The binder covered a largely nonpolar surface of its target, a Tn3 family transposase protein from Chloroflexota. Helices and loops there presented aromatic and aliphatic side chains, bordered by charged ones. The binder was a helical miniprotein of 77 residues. None of these designs was made or assayed, so all structures and binding effects are predictions.

Target sequence: MTAIERTAYPRFTRAPSAKELRELYTPTSAEKDFVNSKVRGASQKFALMILLKVYQRLHYFPEPQTIPGSLIGHVRDSLRLPPEVVPDMVVLQKL

Starting binder: SKKKIAERFQSLLKKLMSLFDGDPIEGFSRLSDKDVPLFLYFWLNFESEEDEEKLEEFIERFSDIVDEVEEEVEKEQ

Here is the predicted structure of the unmutated complex.
Amino acid sequence: MTAIERTAYPRFTRAPSAKELRELYTPTSAEKDFVNSKVRGASQKFALMILLKVYQRLHYFPEPQTIPGSLIGHVRDSLRLPPEVVPDMVVLQKL
Amino acid sequence: SKKKIAERFQSLLKKLMSLFDGDPIEGFSRLSDKDVPLFLYFWLNFESEEDEEKLEEFIERFSDIVDEVEEEVEKEQ
């Protein structure tokens, strides 16, 4: 039992619905332009976009392994990234 | 300890975002193009990274960046 669990850190308690993914977690054109301007690699763009969309809702940067897979997939689809692109291959495999 | 490093990291992030009313795009826009990849590496790999000196070095660098951004914002006001 960790103190983190007792402090009620903002985190996902369940996966977002399809409506929530569409309405709350879809990158805008401005957000895509920003991410493209700050990082070069597809995996870095993917990770930064996930972080931005998550922070907009949680106002906290959660551990990457706590982010629902459906959210990650929704962002991948929205960026039109192929299925082999992951936010960081090492992190996903170790999570 | 890694717990104190993680707490410091979240505190610095909260401070950076508060300068821009919680807008992460404005906050991250103040990081240089080379610092954003280092930030992403830190965030994604913190749990697996065992070299606490490396983690402390990043936190000190990030603290300096946040202080610089704070000074810039104050001059703009």
């Amino acid at each position: 039992m960790t103190a983190i669990e007792r402090t009620a850190y903002p985190r996902f308690t369940r996966a977002p619905s399809a409506k929530e993914l569409r309405e709350l977690y879809t990158p805008t054109s401005a957000e895509k332009d920003f991410v493209n301007s700050k990082v070069r690699g597809a995996s870095q763009k993917f990770a930064l976009m996930i972080l931005l969309k998550v922070y907009q809702r949680l106002h906290y940067f959660p551990e990457p392994q706590t982010i629902p897979g459906s959210l990650i997939g929704h962002v991948r689809d929205s960026l039109r990234l192929p299925p082999e692109v992951v936010p960081d291959m090492v992190v996903l495999q170790k999570l | 300890s890694k717990k104190k490093i993680a707490e410091r990291f979240q505190s610095l992030l909260k401070k950076l975002m508060s300068l821009f009313d919680g807008d992460p795009i404005e906050g991250f826009s103040r990081l240089s193009d080379k610092d954003v990849p280092l930030f992403l590496y830190f965030w994604l790999n913190f749990e697996s990274e065992e070299d606490e000196e490396k983690l402390e070095e990043f936190i000190e660098r990030f603290s300096d960046i946040v202080d610089e951004v704070e000074e810039e914002v104050e001059k703009e006001q």

Binder helix 1 lay against target Y55, Y60 and F61, helix 2 against F34 and L52, and helix 3 along a stretch from K38 to P64. Each variant was built from, and compared with, the best design at that point, called the parent.

## Variant 1: L40I+L44Q

In helix 3, binder L40 packed against target Q44, A47 and L48, and binder L44 against target P64 and D88. The variant scored below the parent. I40 kept only L48, the new glutamine kept only D88, and binder F28 lost target L51. Early branching at one position and polarity at the other probably loosened the packing.

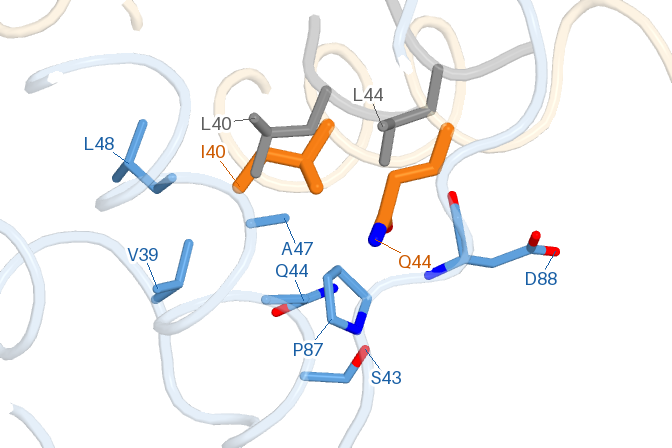
L40I and L44Q near target Q44, A47, L48 and D88, with old side chains gray, new ones orange and target residues blue. Throughout, dashed lines are the polar contacts of just the one model drawn; a bond that most other predictions lack is treated as absent in the text.

## Variant 2: I25D+P37Q

Binder I25, in helix 2, touched target E31, F34 and L52, while P37, in helix 3, touched target V39. The pair was predicted to weaken binding. Q37 reached target L92, but D25 lost the isoleucine's packing and sat near target E31. Repulsion between the two acids may have compounded the loss of hydrophobic contact.

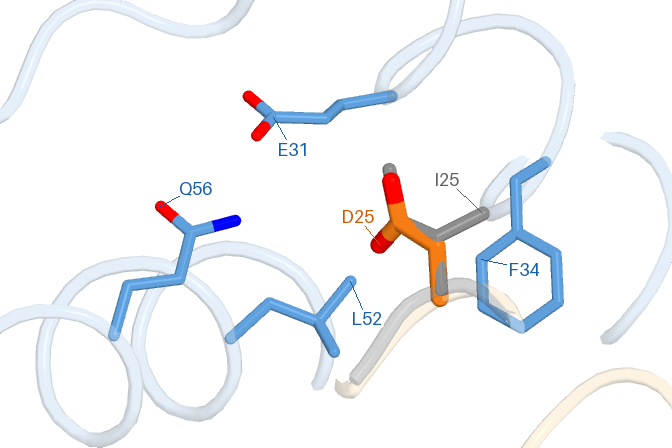
I25D with target E31, F34 and L52.

## Variant 3: Q10N+S29K

In helix 1, binder Q10 rested on target Y60 and hydrogen-bonded to the backbone of F61. S29, in helix 2, only grazed target F34 and K38. This design was inferior by the score. K29 packed against F34 and N10 still met Y60, but the hydrogen bond was gone, presumably because asparagine is one methylene shorter.

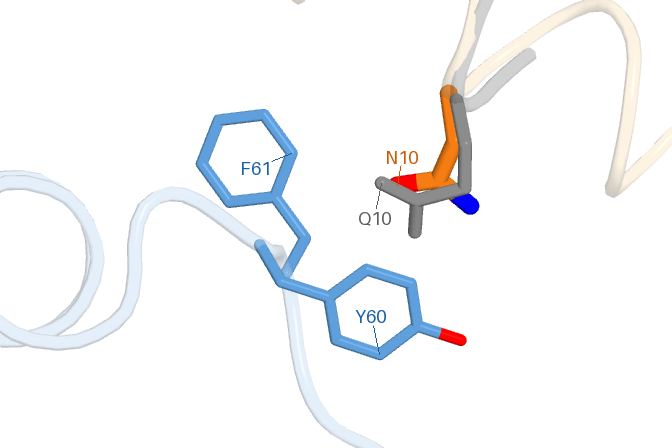
Q10N beside target Y60 and F61.

## Variant 4: Q10N+S29K+D64E

The same two substitutions were joined by one at binder D64, a helix 4 residue with no lasting target contact. Affinity was again expected to fall. E64 stayed clear of the target and N10 still lacked the backbone bond, so lengthening the acid offered no evident compensation.

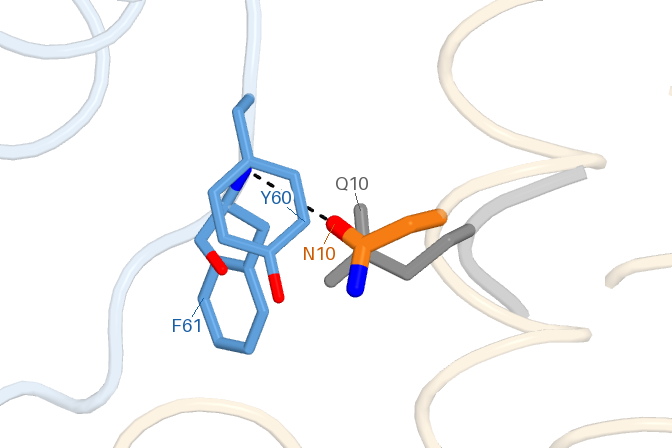
Q10N with target Y60 and F61.

## Variant 5: Q10N+L40A

Binder Q10, the partner of target Y60 and F61, was shortened along with L40, which lay on target Q44, A47 and L48. The result scored far below the parent, and no reliable complex was modelled. Earlier Q10N variants had retained a pose, which suggests that removing most of the leucine side chain added substantial damage.

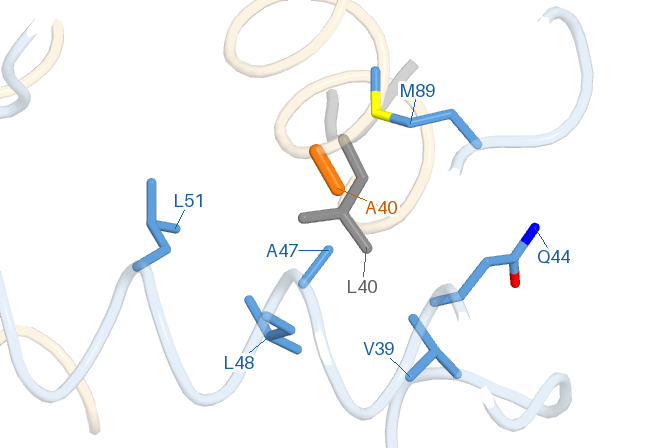
L40A among target Q44, A47, L48 and L51.

## Variant 6: L13V+P24S+S29N

Binder L13, in helix 1, touched target F61. In helix 2, P24 fitted against target L52, Y55 and Q56, and S29 brushed F34 and K38. Binding was predicted to weaken sharply, and the binder could not be placed with confidence. Losing proline's rigid, nonpolar ring is a plausible cause, though the three effects could not be separated.

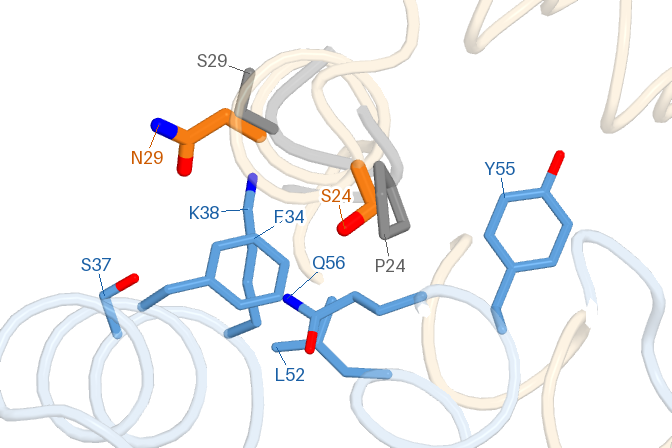
P24S and S29N near target F34, K38, L52, Y55 and Q56.

## Variant 7: P37K+E57R

Binder P37 lay on target V39, whereas E57, in helix 4, had no stable contact. The variant was superior by the score and became the parent. R57 hydrogen-bonded to the backbone of target L95, while K37 only skimmed V39, Q44 and L92. Binder V36 shifted from target V39 to L48, and L40 lost target Q44. Either the new bond or a resettling of helix 3 could explain the gain.

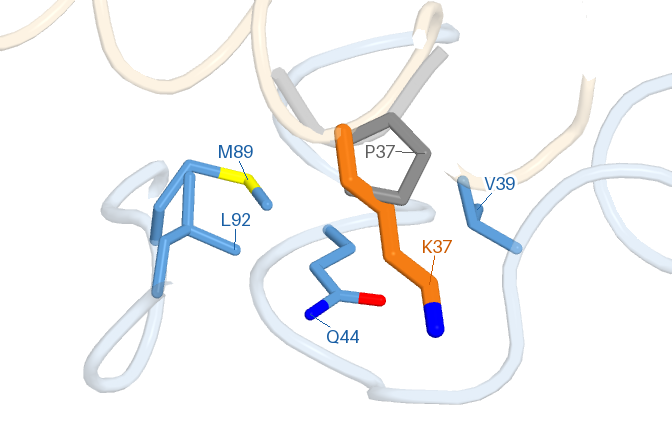
P37K near target V39, Q44 and L92.

## Variant 8: Q10K+I25T

In the new parent, binder Q10 still engaged target Y60 and the F61 backbone, and I25 touched F34 and L52. These substitutions were expected to reduce affinity. K10 turned to target Y9, packing and hydrogen-bonding there, while T25 held only F34. The new bond apparently did not repay the lost anchor and the reduced nonpolar contact.

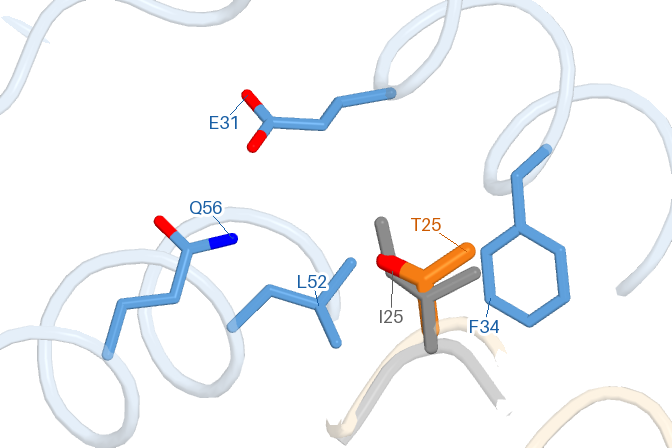
I25T with target E31, F34 and L52.

## Variant 9: L31Q+D33E

Both binder positions held target K38: loop residue L31 by a backbone hydrogen bond, and D33, in helix 3, by packing and a salt bridge. The design was far inferior by the score and yielded no trustworthy pose. Glutamate conserves charge and glutamine can make the same backbone bond, so the likely problem was altered reach or loop shape.

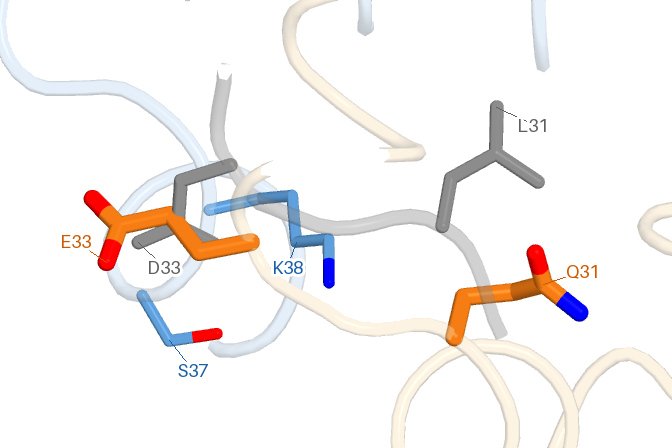
L31Q and D33E near target S37 and K38, with the variant superimposed on the parent's pose.

## Variant 10: L38F+L40I+Y41E

Along helix 3, binder L38 touched target L95, L40 touched A47 and L48, and Y41 touched M89 and L92. Together the substitutions scored below the parent. F38 made no persistent contact, I40 lost A47, and E41 sat near target D88. Reduced packing and a like-charge pair probably both contributed.

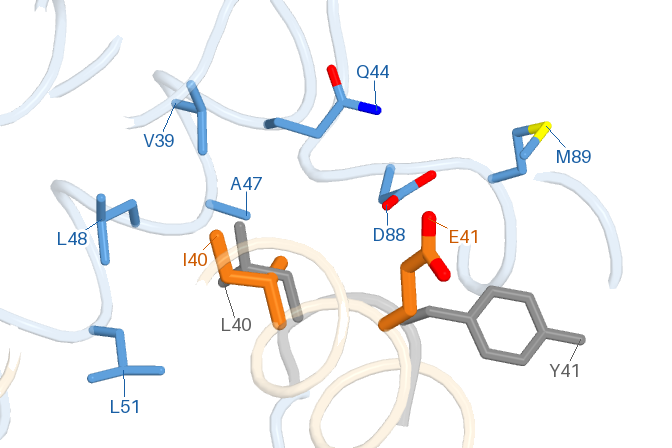
L40I and Y41E near target A47, L48, D88 and M89.

## Variant 11: G22H+W43Y

Binder G22, in a loop, scarcely reached target Y55 and H59. W43, in helix 3, packed against target L51, P64 and I67 and hydrogen-bonded to the P62 backbone. The combination was predicted to strengthen binding and was carried forward. H22 hydrogen-bonded to Y55 and packed on H59. Y43 kept the backbone bond and traded I67 for packing on F61 and P62, although binder F28 lost L51. A side chain where glycine had none may have usefully extended the interface.

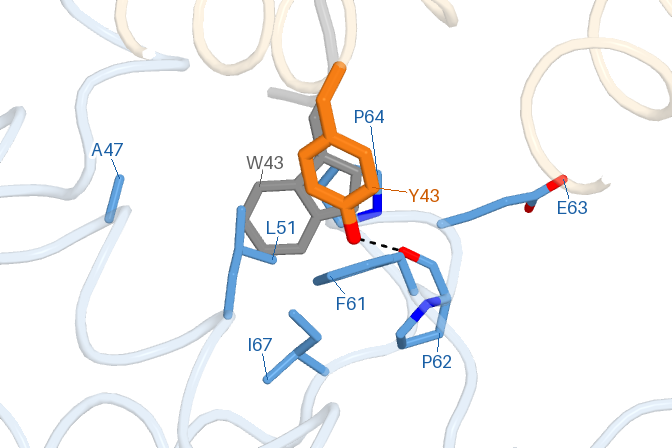
W43Y among target L51, F61, P62, P64 and I67.

## Variant 12: L13A+M17F+K37R

In helix 1, binder L13 contacted target F61, and M17 contacted Y55 and F61. Binder K37 was at the fringe of target Q44. Scoring above the parent, this variant replaced it. A13 and F17 kept their predecessors' partners, R37 packed against Q44, and binder H22 added packing on Y55. Phenylalanine suits aromatic neighbors and alanine, one turn away, may have made room for it, but no substitution was isolated.

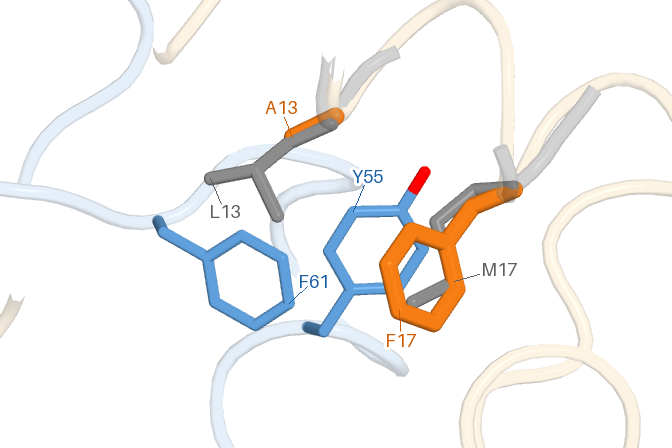
M17F and L13A with target Y55 and F61.

## Variant 13: F28L+L44M

Binder F28, in helix 2, spanned target F34, L48, L52 and F61, while L44 touched D88 and M89. A large reduction in affinity was expected. L28 reached only F34, and binder R37 lost target Q44, whereas M44 met A47, P64, P87 and M89. Leucine was probably too small to bridge the hydrophobic surface that the ring had covered.

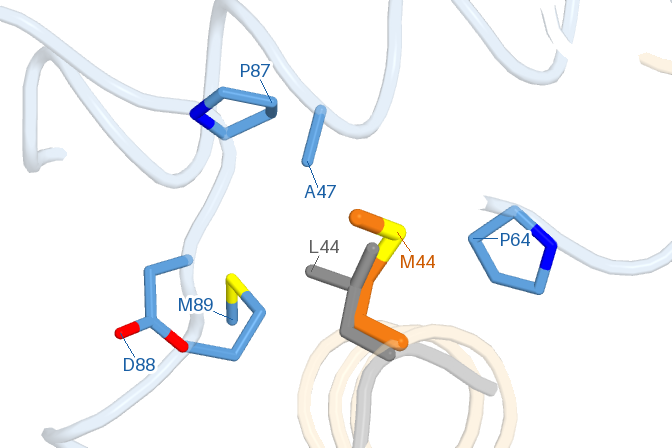
L44M among target A47, P64, P87, D88 and M89.

## Variant 14: I25V+Y43W

Binder I25 touched target E31, F34 and L52. Y43 lay among target L51, F61, P62 and P64, bonded to the P62 backbone. The variant scored about level with the parent, which was retained. V25 kept only F34, and binder R37 lost target Q44. W43 recovered its earlier contacts, including the backbone bond. Either aromatic donor seemed adequate, hinting that G22H mattered more in variant 11.

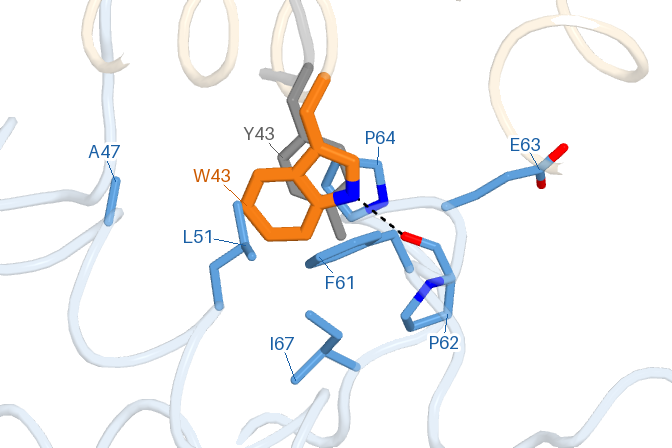
Y43W among target L51, F61, P62, P64 and I67.

## Variant 15: L44M+F58Y

Binder L44 rested on target D88 and M89, and F58, in helix 4, had no regular target partner. Predicted binding was essentially unchanged, so the parent stayed. M44 packed against A47, P64 and D88, while Y58 remained off the interface. This apparent tolerance of methionine points to F28L as the main liability in variant 13.

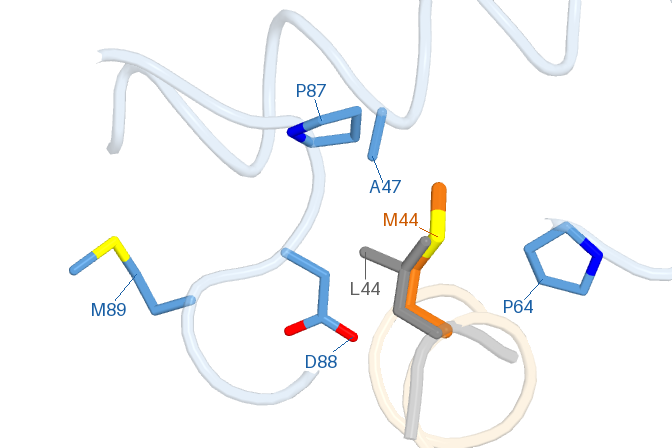
L44M with target A47, P64, D88 and M89.

## Variant 16: L38I+Y43F

Binder L38 touched target L95, and Y43 combined ring packing with its bond to the target P62 backbone. The pair was inferior by the score. Both new residues kept their packing partners, but phenylalanine has no hydroxyl and the bond disappeared. That loss is the likeliest cause, since tyrosine and tryptophan both supplied a donor.

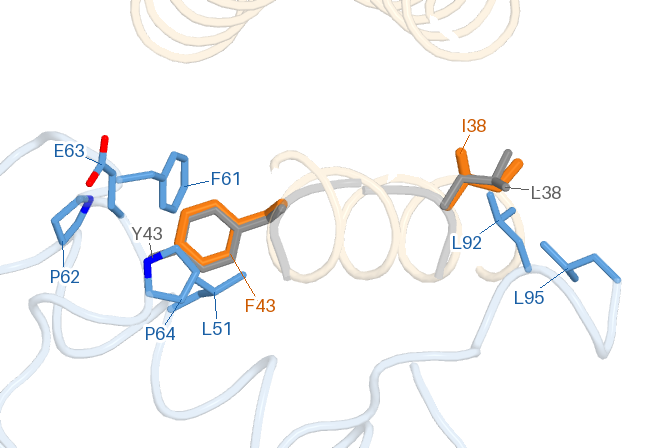
Y43F and L38I near target L51, F61, P62, P64 and L95.

## Variant 17: E7N+I25V

Binder E7, in helix 1, had no consistent contact, while I25 met target E31, F34 and L52. Affinity was expected to stay about the same, and neither substitution was kept. N7 just brushed target Y9, and V25 held F34 and L52. Valine seemed to preserve the nonpolar character that aspartate and threonine had compromised.

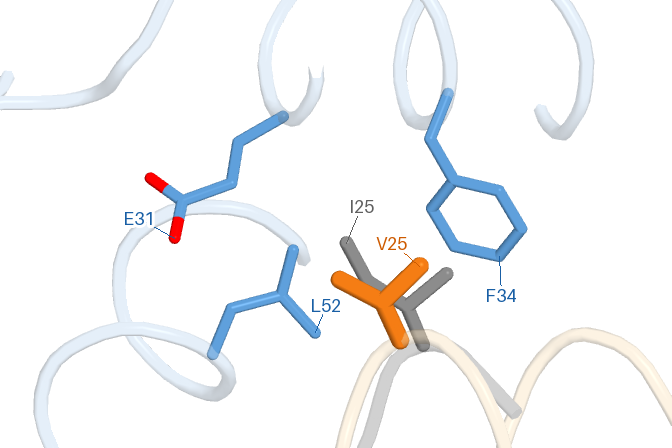
I25V beside target E31, F34 and L52.

## Variant 18: K34L+L44R

In helix 3, binder K34 lacked a stable target contact and L44 packed on target D88 and M89. This design scored far below the parent. L34 made no lasting contact either, and R44 kept both partners without forming a salt bridge to D88. Binder F39 lost target L51. A charge may fit poorly at position 44, but the contacts do not explain so large a drop.

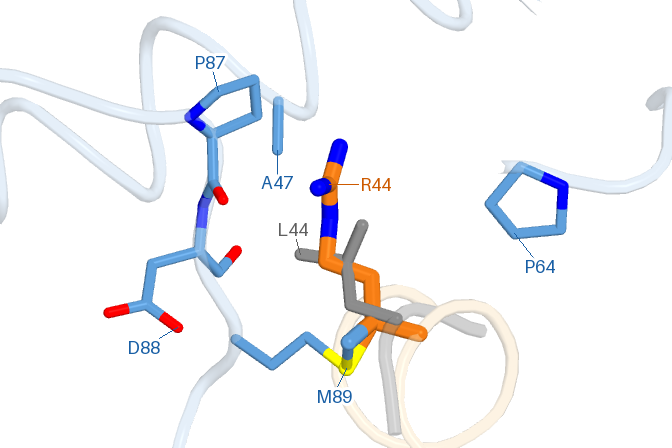
L44R near target P64, D88 and M89.

## Variant 19: S29N+L38F

Binder S29 lay against target F34, and L38 against target L95. The substitutions were predicted to weaken binding. N29 still touched F34, but F38 failed to hold L95, as in variant 10, which suggests that the larger ring did not suit this edge.

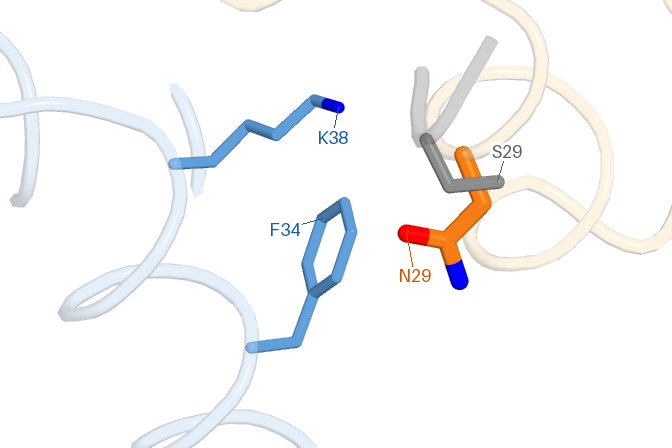
S29N near target F34 and K38.

## What the target wants

The best design was variant 12, which scored far above the start and had a confidently modelled interface. It carried L13A, M17F, G22H, W43Y, P37R and E57R, although R57 no longer made a steady target contact.

Final binder: SKKKIAERFQSLAKKLFSLFDHDPIEGFSRLSDKDVRLFLYFYLNFESEEDEEKLERFIERFSDIVDEVEEEVEKEQ

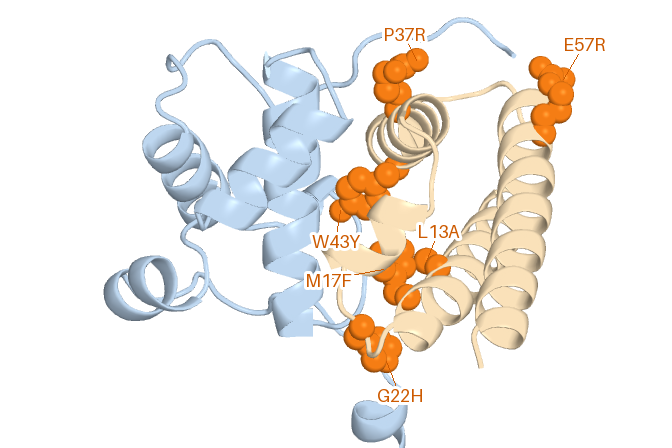
The final complex, with the target pale blue, the binder pale orange and side chains that differ from the start as orange spheres.

Most substitutions came in groups, so individual preferences remain inferences. The predictions favored a hydrophobic core, with binder F28 spanning target F34, L48, L52 and F61, L40 on A47 and L48, and P24 against L52 and Y55. Binder position 25 accepted isoleucine or valine, position 44 leucine or methionine, and position 38 did best with leucine. A13, F17 and H22 together suited the aromatic patch around target Y55 and F61, and R37 added contact with target Q44.

The favored polar anchors were binder Q10 to the target F61 backbone, tyrosine or tryptophan at 43 to the P62 backbone, and D33 with the L31 backbone to target K38. The predictions argued against shrinking binder residues 28 or 40, putting polar side chains at 25 or 44, placing acids beside target E31 or D88, and changing an anchor's reach or removing its donor.